Q: The target is an antitoxin from Actinomycetes, possibly just one domain of it, and the binder is a nanobody.

Target sequence: MTTESTYSIVEARARLGAIAREVSATREPVAITDHGQTIAILVSPADALELQEMRAQAAYRSRQARGESAGVPHDEAYRRVFGGDEA

Starting nanobody: QVQLVESGGGLVQAGDSLRVSCAGSGFKFLLFVMGWFRQAPGKEREFVASINNDGNTNYADSVRGRFTISRDNAESMMYLQMNSLKPEDTAVYYCAAGDILVRTPEEMRDAFYWGQGTQVTVSS

Computed backbone of the complex, before any changes:
Amino acid sequence: MTTESTYSIVEARARLGAIAREVSATREPVAITDHGQTIAILVSPADALELQEMRAQAAYRSRQARGESAGVPHDEAYRRVFGGDEA
Amino acid sequence: QVQLVESGGGLVQAGDSLRVSCAGSGFKFLLFVMGWFRQAPGKEREFVASINNDGNTNYADSVRGRFTISRDNAESMMYLQMNSLKPEDTAVYYCAAGDILVRTPEEMRDAFYWGQGTQVTVSS
Repeated sequence: MTTESTYSIVEARARLGAIAREVSATREPVAITDHGQTIAILVSPADALELQEMRAQAAYRSRQARGESAGVPHDEAYRRVFGGDEA
Repeated sequence: QVQLVESGGGLVQAGDSLRVSCAGSGFKFLLFVMGWFRQAPGKEREFVASINNDGNTNYADSVRGRFTISRDNAESMMYLQMNSLKPEDTAVYYCAAGDILVRTPEEMRDAFYWGQGTQVTVSS
């Protein structure tokens, strides 16, 4: 195994193609470091999508907890389909 | 399926030490900031500690110097060593996994995943 979970930026440059293919194949993320600090993490497309979905859900929950307006497309659609009549 | 399972809670005397653990599964530990929160009856959930993927930590002022957070990414484990326990530390302790981008205790409250908690009770 030549792919590790962490590479310096210099090492990653030399091996980027192999690292990217391994991340895609295994779904194991790889950190890229500069002077011992993580500056980027390579992730598979599936994990990237999952992360985007988790972030969207978290942002929605945060807006609801603060009472911010989030729009009402569901409520509006419900009224249009199942809404009662008020004379 | 993502799971966070806490263990190691119990009843101890003031001044004792206790170590609680969190086992994670179904997600890539490297991509998350891990943390502990606690909730006493009738109170809001309170930040205790967090640790990022590089091992950098944050602590609530009430526990700094007494509690130590650590993580083992290879085993998908996080730990909280609690020393010099006080009755005020009595609470349910929750494991949390937050966005890798989290930098503050306030941001950790919007964690993606939460455990079900483990009870810690400190008697006088």

How does this design sit on the target?

A: All structures and binding effects here are computed, and only experiments could confirm them. Numbering runs sequentially along each chain and follows no antibody scheme.

The nanobody spans a region of strands and loops and a neighboring helical surface. In CDR1, Lys28 forms a salt bridge with target Glu28 and a hydrogen bond to the backbone of Arg27. Binder Leu30 rests against target Pro29 and Ala31, while Leu31 covers Pro29, Ile41 and Val43. In CDR2, Asn53 and Asp54 both hydrogen-bond to target Thr38.

From CDR3, Ile100 meets target Ile41. On the helical side, binder Phe112 lies across Leu51, Met54, Arg55 and Ala58. Binder Asp99 and Leu101 contact target Arg55, Phe32 and Tyr113 contact Met54, and the backbone of Ala111 hydrogen-bonds to Arg61. This is the first parent, the design each variant is compared with until a better one replaces it.

Q: What does Asp54His + Ile100Phe do?

A: It is predicted to weaken binding. In the parent, Asp54 hydrogen-bonds to target Thr38, including its backbone, and Ile100 lies against Ile41. The variant cannot be placed reliably, so its contacts are unknown. Histidine may be a poor substitute for the carboxylate, or phenylalanine may be too bulky, but the pair cannot be separated.

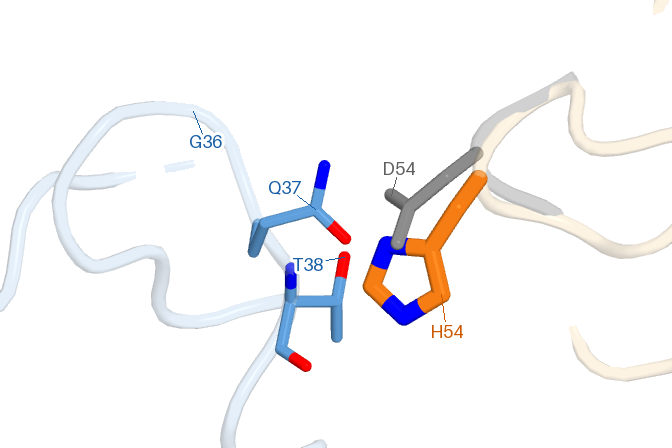
Asp54His near target Gly36, Gln37 and Thr38, with the variant laid onto the parent's pose, the old side chain in gray, the new one in orange and target residues in blue. Only one of the repeated predictions is pictured each time, with dashes for its possible hydrogen bonds; the text counts only contacts that most of the models share.

Q: And Leu31Val + Leu101Tyr?

A: This is a predicted loss, with no dependable binding pose. Valine may be too short for the hydrophobic patch of target Pro29, Ile41 and Val43, and tyrosine puts a large ring where leucine met Arg55. Either could be responsible.

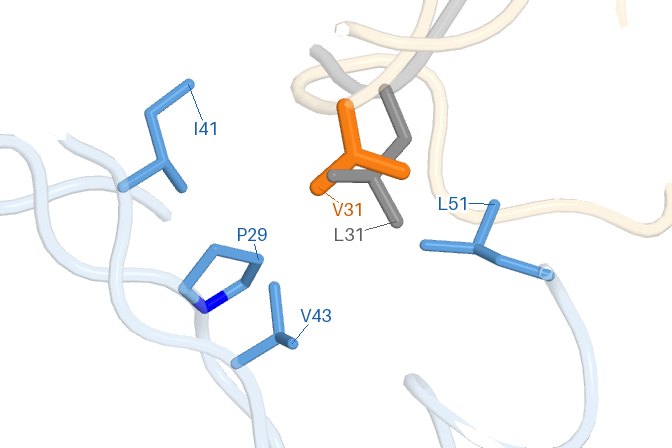
Leu31Val with target Pro29, Ile41, Val43 and Leu51.

Q: How about Lys28Leu + Leu101Tyr?

A: The variant is expected to be a weaker binder, and its position on the target is uncertain. Leucine cannot reproduce the salt bridge from binder Lys28 to target Glu28, but with Leu101Tyr also present, the cost of that edit is unknown.

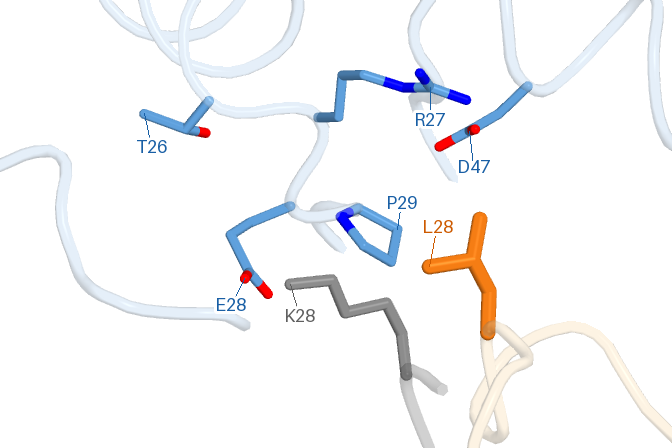
Lys28Leu with target Arg27, Glu28, Pro29 and Asp47.

Q: What about Leu101Tyr alone?

A: It is predicted to diminish binding, again without a trustworthy pose. Leucine's fit against target Arg55 may leave little room for a rigid ring. Since this edit is enough for a loss, the previous two variants say little about Leu31Val or Lys28Leu. The starting design remains the parent.

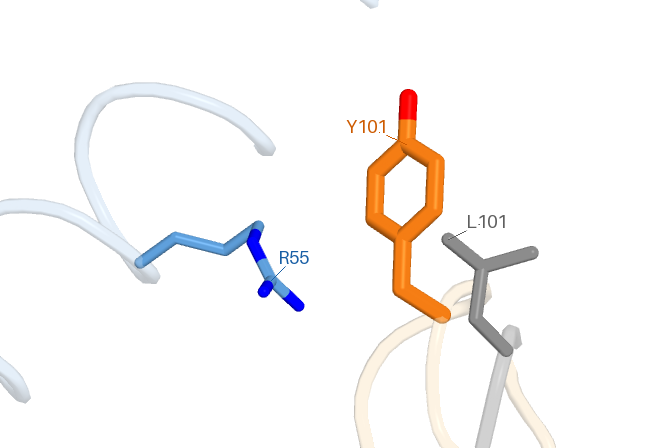
Leu101Tyr beside target Arg55.

Q: What happens with Asp110Glu in CDR3?

A: Predicted binding is essentially unchanged. Aspartate only grazes target Ala58 and Ser62, and glutamate similarly grazes Arg61 and Ser62. Elsewhere, binder Ile100 loses its contact with Ile41, and Lys28 comes near the like-charged target Arg27. Lengthening an acidic side chain at the rim seems to matter little, and the edit is not kept.

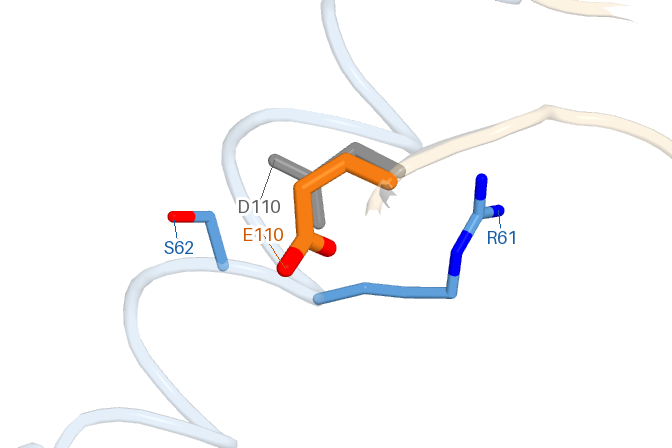
Asp110Glu with target Arg61 and Ser62.

Q: What comes of Ile100Val + Val102Ala?

A: The pair is predicted to boost binding and becomes the parent. Ile100 sat against target Ile41, whereas valine only brushes Ile41 and Arg55. Position 102 has no lasting target contact with either side chain. The contacts do not explain the gain, though smaller side chains might let CDR3 settle more comfortably. Neither edit can be credited alone.

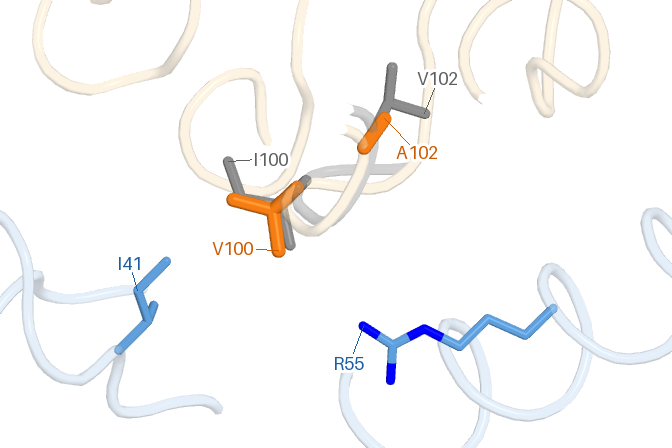
Ile100Val + Val102Ala, shown with target Ile41 and Arg55.

Q: How does Asn53Leu in CDR2 fare?

A: It is predicted to leave binding about the same. Asparagine's hydrogen bond to target Thr38 gives way to nonpolar contact with Thr38 and Ile41, while binder Leu30 loses touch with Ala31. The exchange appears roughly even in this parent, which keeps Asn53.

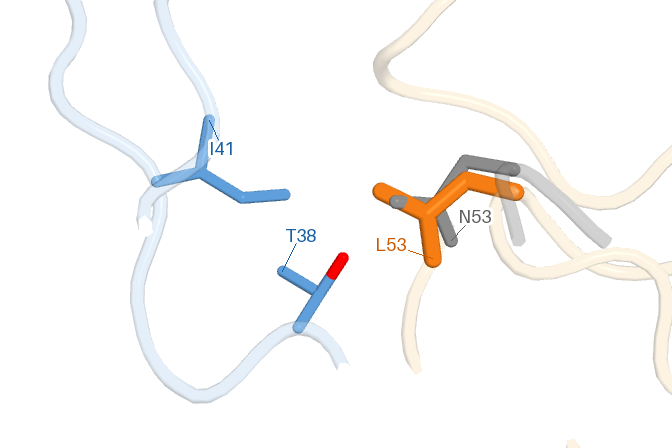
Asn53Leu with target Thr38 and Ile41.

Q: And Phe32Val in CDR1?

A: This variant is expected to be a stronger binder and takes over as parent. Phenylalanine lay against target Met54, while valine makes no consistent target contact. The nanobody repositions, and its Lys28 gains a salt bridge with target Asp47. Removing the ring may allow a better overall fit that outweighs the lost contact.

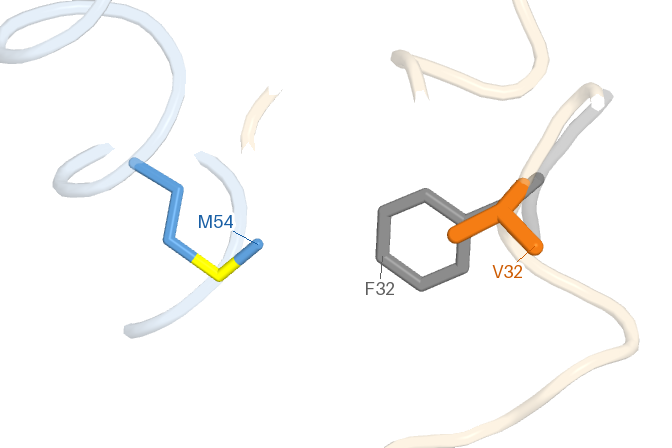
Phe32Val beside target Met54.

Q: What does Leu31Trp + Arg103Ser do?

A: It brings a large predicted loss, and no reliable pose emerges. Leu31 fitted against target Pro29, Ile41 and Val43, whereas Arg103 had no regular target contact. Crowding by tryptophan is a plausible cause, although an indirect effect of Arg103Ser on CDR3 cannot be excluded.

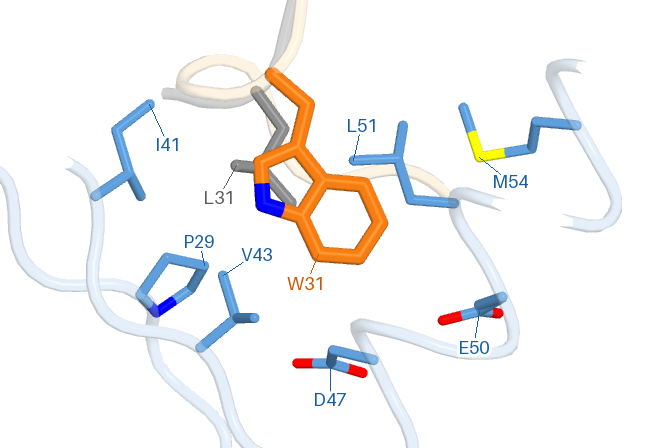
Leu31Trp with surrounding target residues, including Pro29, Ile41, Val43 and Leu51.

Q: What about Phe112Leu in CDR3?

A: It is predicted to weaken binding sharply. Phenylalanine spanned target Leu51, Met54, Arg55 and Ala58, and with leucine the complex has no convincing arrangement. Both side chains are hydrophobic, so the size and flat shape of the ring probably matter on this helical surface.

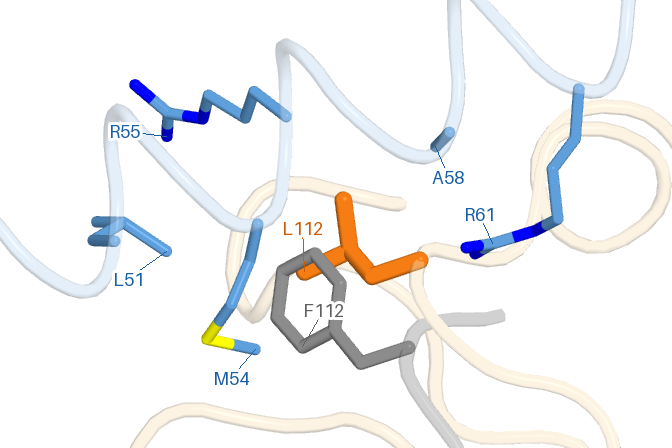
Phe112Leu with target Leu51, Met54, Arg55, Ala58 and Arg61.

Q: How does Asn53Leu fare in the parent that carries Phe32Val?

A: Here it is predicted to strengthen binding, and it is carried forward. As before, leucine trades the hydrogen bond to target Thr38 for contact with Thr38 and Ile41. This time the nanobody also moves. Its Lys28 rests against target Asp47 without the salt bridge, and its Leu30 leaves Val30 and Ala31.

The two parents differ only at position 32, so Phe32Val may let the binder take advantage of the hydrophobic contact. An edit's value can depend on the rest of the design.

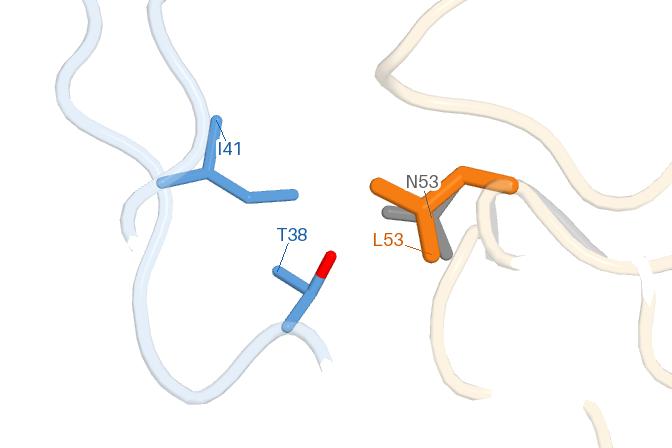
Asn53Leu with target Thr38 and Ile41, the old binder laid onto the new pose.

Q: And Asp99Trp + Phe112Leu?

A: The variant is expected to be a much weaker binder, with no credible placement. It removes both the carboxylate that formed a salt bridge with target Arg55 and the ring that covered the adjacent helical surface. Phe112Leu alone was already a large predicted loss, so the effect of Asp99Trp remains unknown.

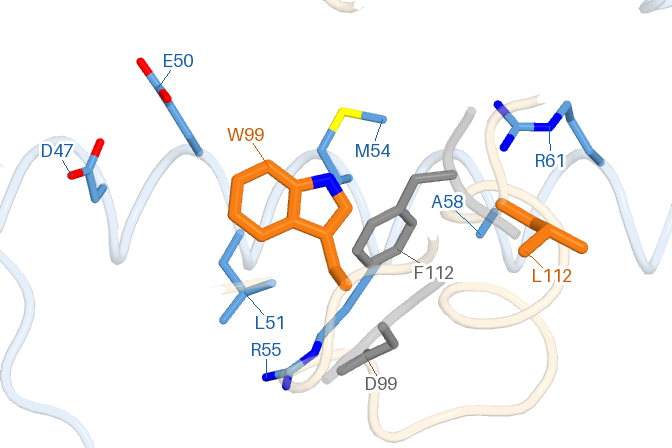
Asp99Trp + Phe112Leu laid onto the parent's pose, near target Leu51, Met54, Arg55 and Ala58.

Q: What happens with Phe112Asp?

A: It is predicted to diminish binding greatly, and the pose is unresolved. Target Arg55 and Arg61 might seem to invite a negative charge, but phenylalanine covered a largely nonpolar surface that includes Leu51, Met54 and Ala58. Aspartate is probably too small and too polar to replace it.

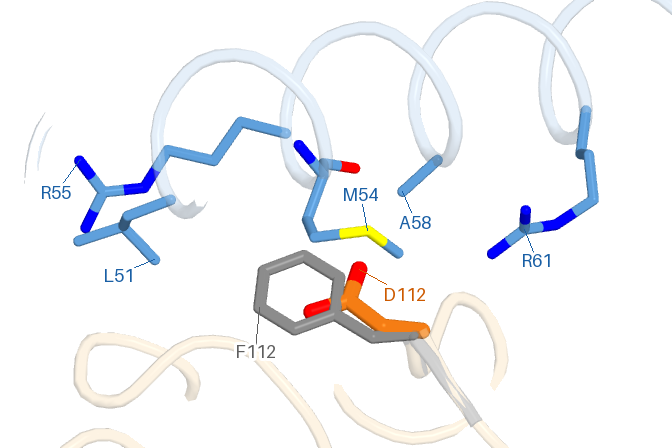
Phe112Asp laid onto the parent's pose, with target Leu51, Met54, Arg55, Ala58 and Arg61.

Q: What about the two reversions, Leu53Asn + Val100Ile?

A: Together they give a predicted loss. Asn53 recovers the hydrogen bond to target Thr38 but gives up leucine's contact with Ile41. Isoleucine at 100, like valine, only skims Ile41 and Arg55, and binder Leu30 regains contact with Val30. The result fits the earlier preference for Leu53 alongside Val32, but it does not isolate position 100.

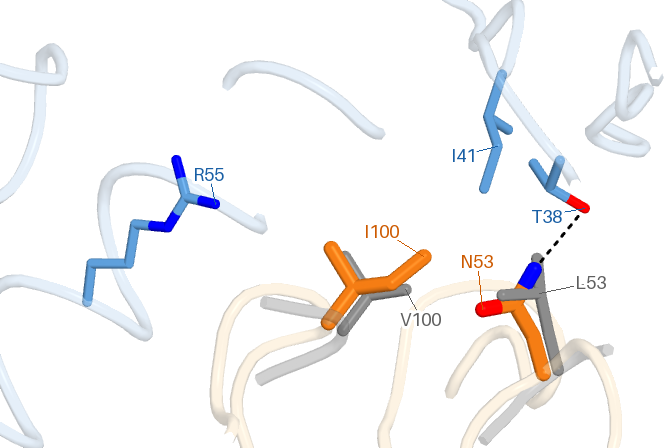
Leu53Asn + Val100Ile with target Thr38, Ile41 and Arg55.

Q: How does Leu101Phe + Tyr113Gln do?

A: This pair is predicted to weaken binding substantially. Position 101 makes only glancing contact with target Arg55 before and after. Tyr113 lay against Met54, and glutamine does not maintain that contact. The binder also changes position, and its Lys28 leaves target Asp47. Losing aromatic cover over Met54 could explain the result, but so could a ring at 101, where tyrosine was already unfavorable.

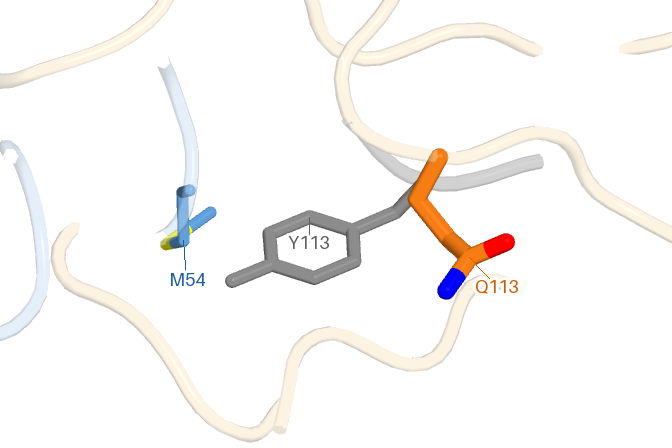
Tyr113Gln beside target Met54.

Q: And Phe112Leu alone in the current parent?

A: Again there is a large predicted loss, this time with a pose that can be examined. Leucine still contacts target Met54 and Arg55, and its backbone hydrogen-bonds to Arg61, but it no longer reaches Leu51 or Ala58. That supports the inference that this position needs the breadth of the ring. The parent keeps Phe112.

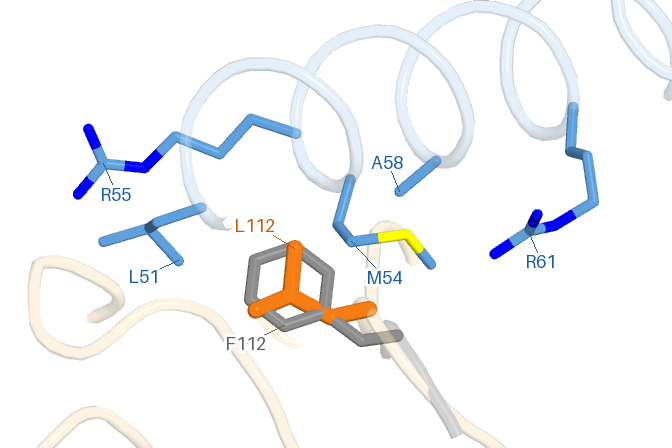
Phe112Leu with target Leu51, Met54, Arg55, Ala58 and Arg61.

Q: What comes of Leu53Phe + Ala111Gly?

A: A far weaker binder is expected, and it cannot be positioned with confidence. Phenylalanine may be too large for leucine's place against target Thr38 and Ile41. Glycine could still make Ala111's backbone hydrogen bond to Arg61, but its flexibility may loosen the loop beside Phe112. The two explanations cannot be told apart.

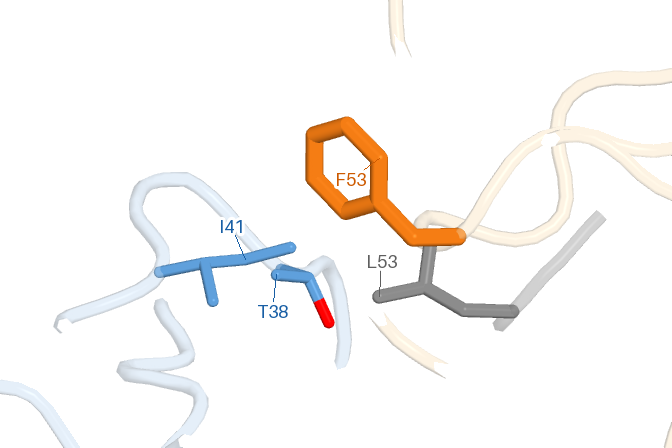
Leu53Phe with target Thr38 and Ile41.

Q: What does Phe29Trp + Val33Thr in CDR1 do?

A: It is predicted to boost binding, and both edits are kept. Neither binder position has a persistent target contact before or after. The nanobody's placement changes, however, and its Leu30 regains contact with target Val30. The edits may act indirectly by reshaping CDR1, though the contacts give no firm explanation and neither edit is isolated.

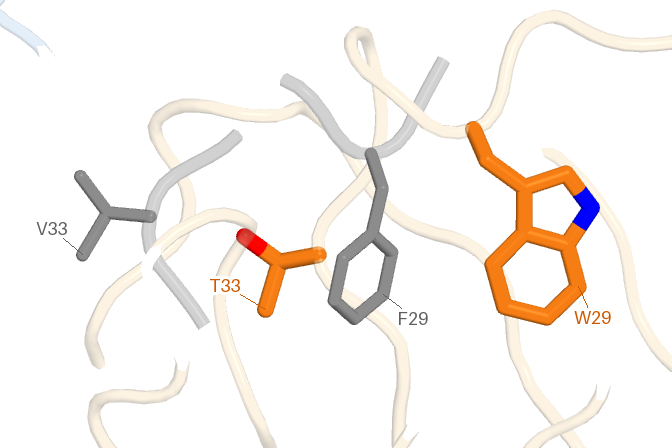
Phe29Trp + Val33Thr, with no target residue close enough to be drawn.

Q: Which design is best overall?

A: It is that variant, which is expected to be a much stronger binder than the start and has a confidently modelled interface. It carries Phe29Trp + Phe32Val + Val33Thr + Asn53Leu + Ile100Val + Val102Ala.

Final nanobody: QVQLVESGGGLVQAGDSLRVSCAGSGFKWLLVTMGWFRQAPGKEREFVASINLDGNTNYADSVRGRFTISRDNAESMMYLQMNSLKPEDTAVYYCAAGDVLARTPEEMRDAFYWGQGTQVTVSS

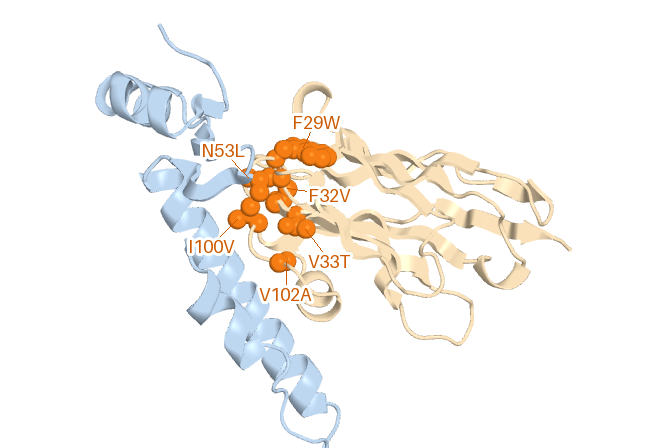
The whole final complex, with the target in pale blue, the binder in pale orange and the side chains that differ from the start as orange spheres.

Q: So what does this target want from a binder?

A: The predictions most clearly favor a broad aromatic side chain, binder Phe112, across target Leu51, Met54, Arg55 and Ala58. Around it, the best design keeps Tyr113 against Met54, the acidic Asp99 paired with Arg55, and the backbone of Ala111 bonded to Arg61.

On the strands and loops, they favor medium-sized hydrophobic side chains: binder Leu30 against target Pro29 and Val30, Leu31 over Pro29, Ile41 and Val43, and Leu53 against Thr38 and Ile41 once position 32 is valine. Binder Asp54 supplies hydrogen bonds to Thr38, and Lys28 reaches the backbone of Arg27 and lies against Pro29 and Asp47. Of these supporting positions, only 53 is tested by an edit on its own, so the other preferences are less certain.

The predictions also favor the smaller valine at 32, and the pairs Val100 with Ala102 and Trp29 with Thr33, although these residues have little or no target contact. They argue against leucine or aspartate at 112 and tyrosine at 101. More tentatively, since the evidence comes from paired edits, they discourage rings at 31, 53, 54 and 100, glycine at 111 and glutamine at 113.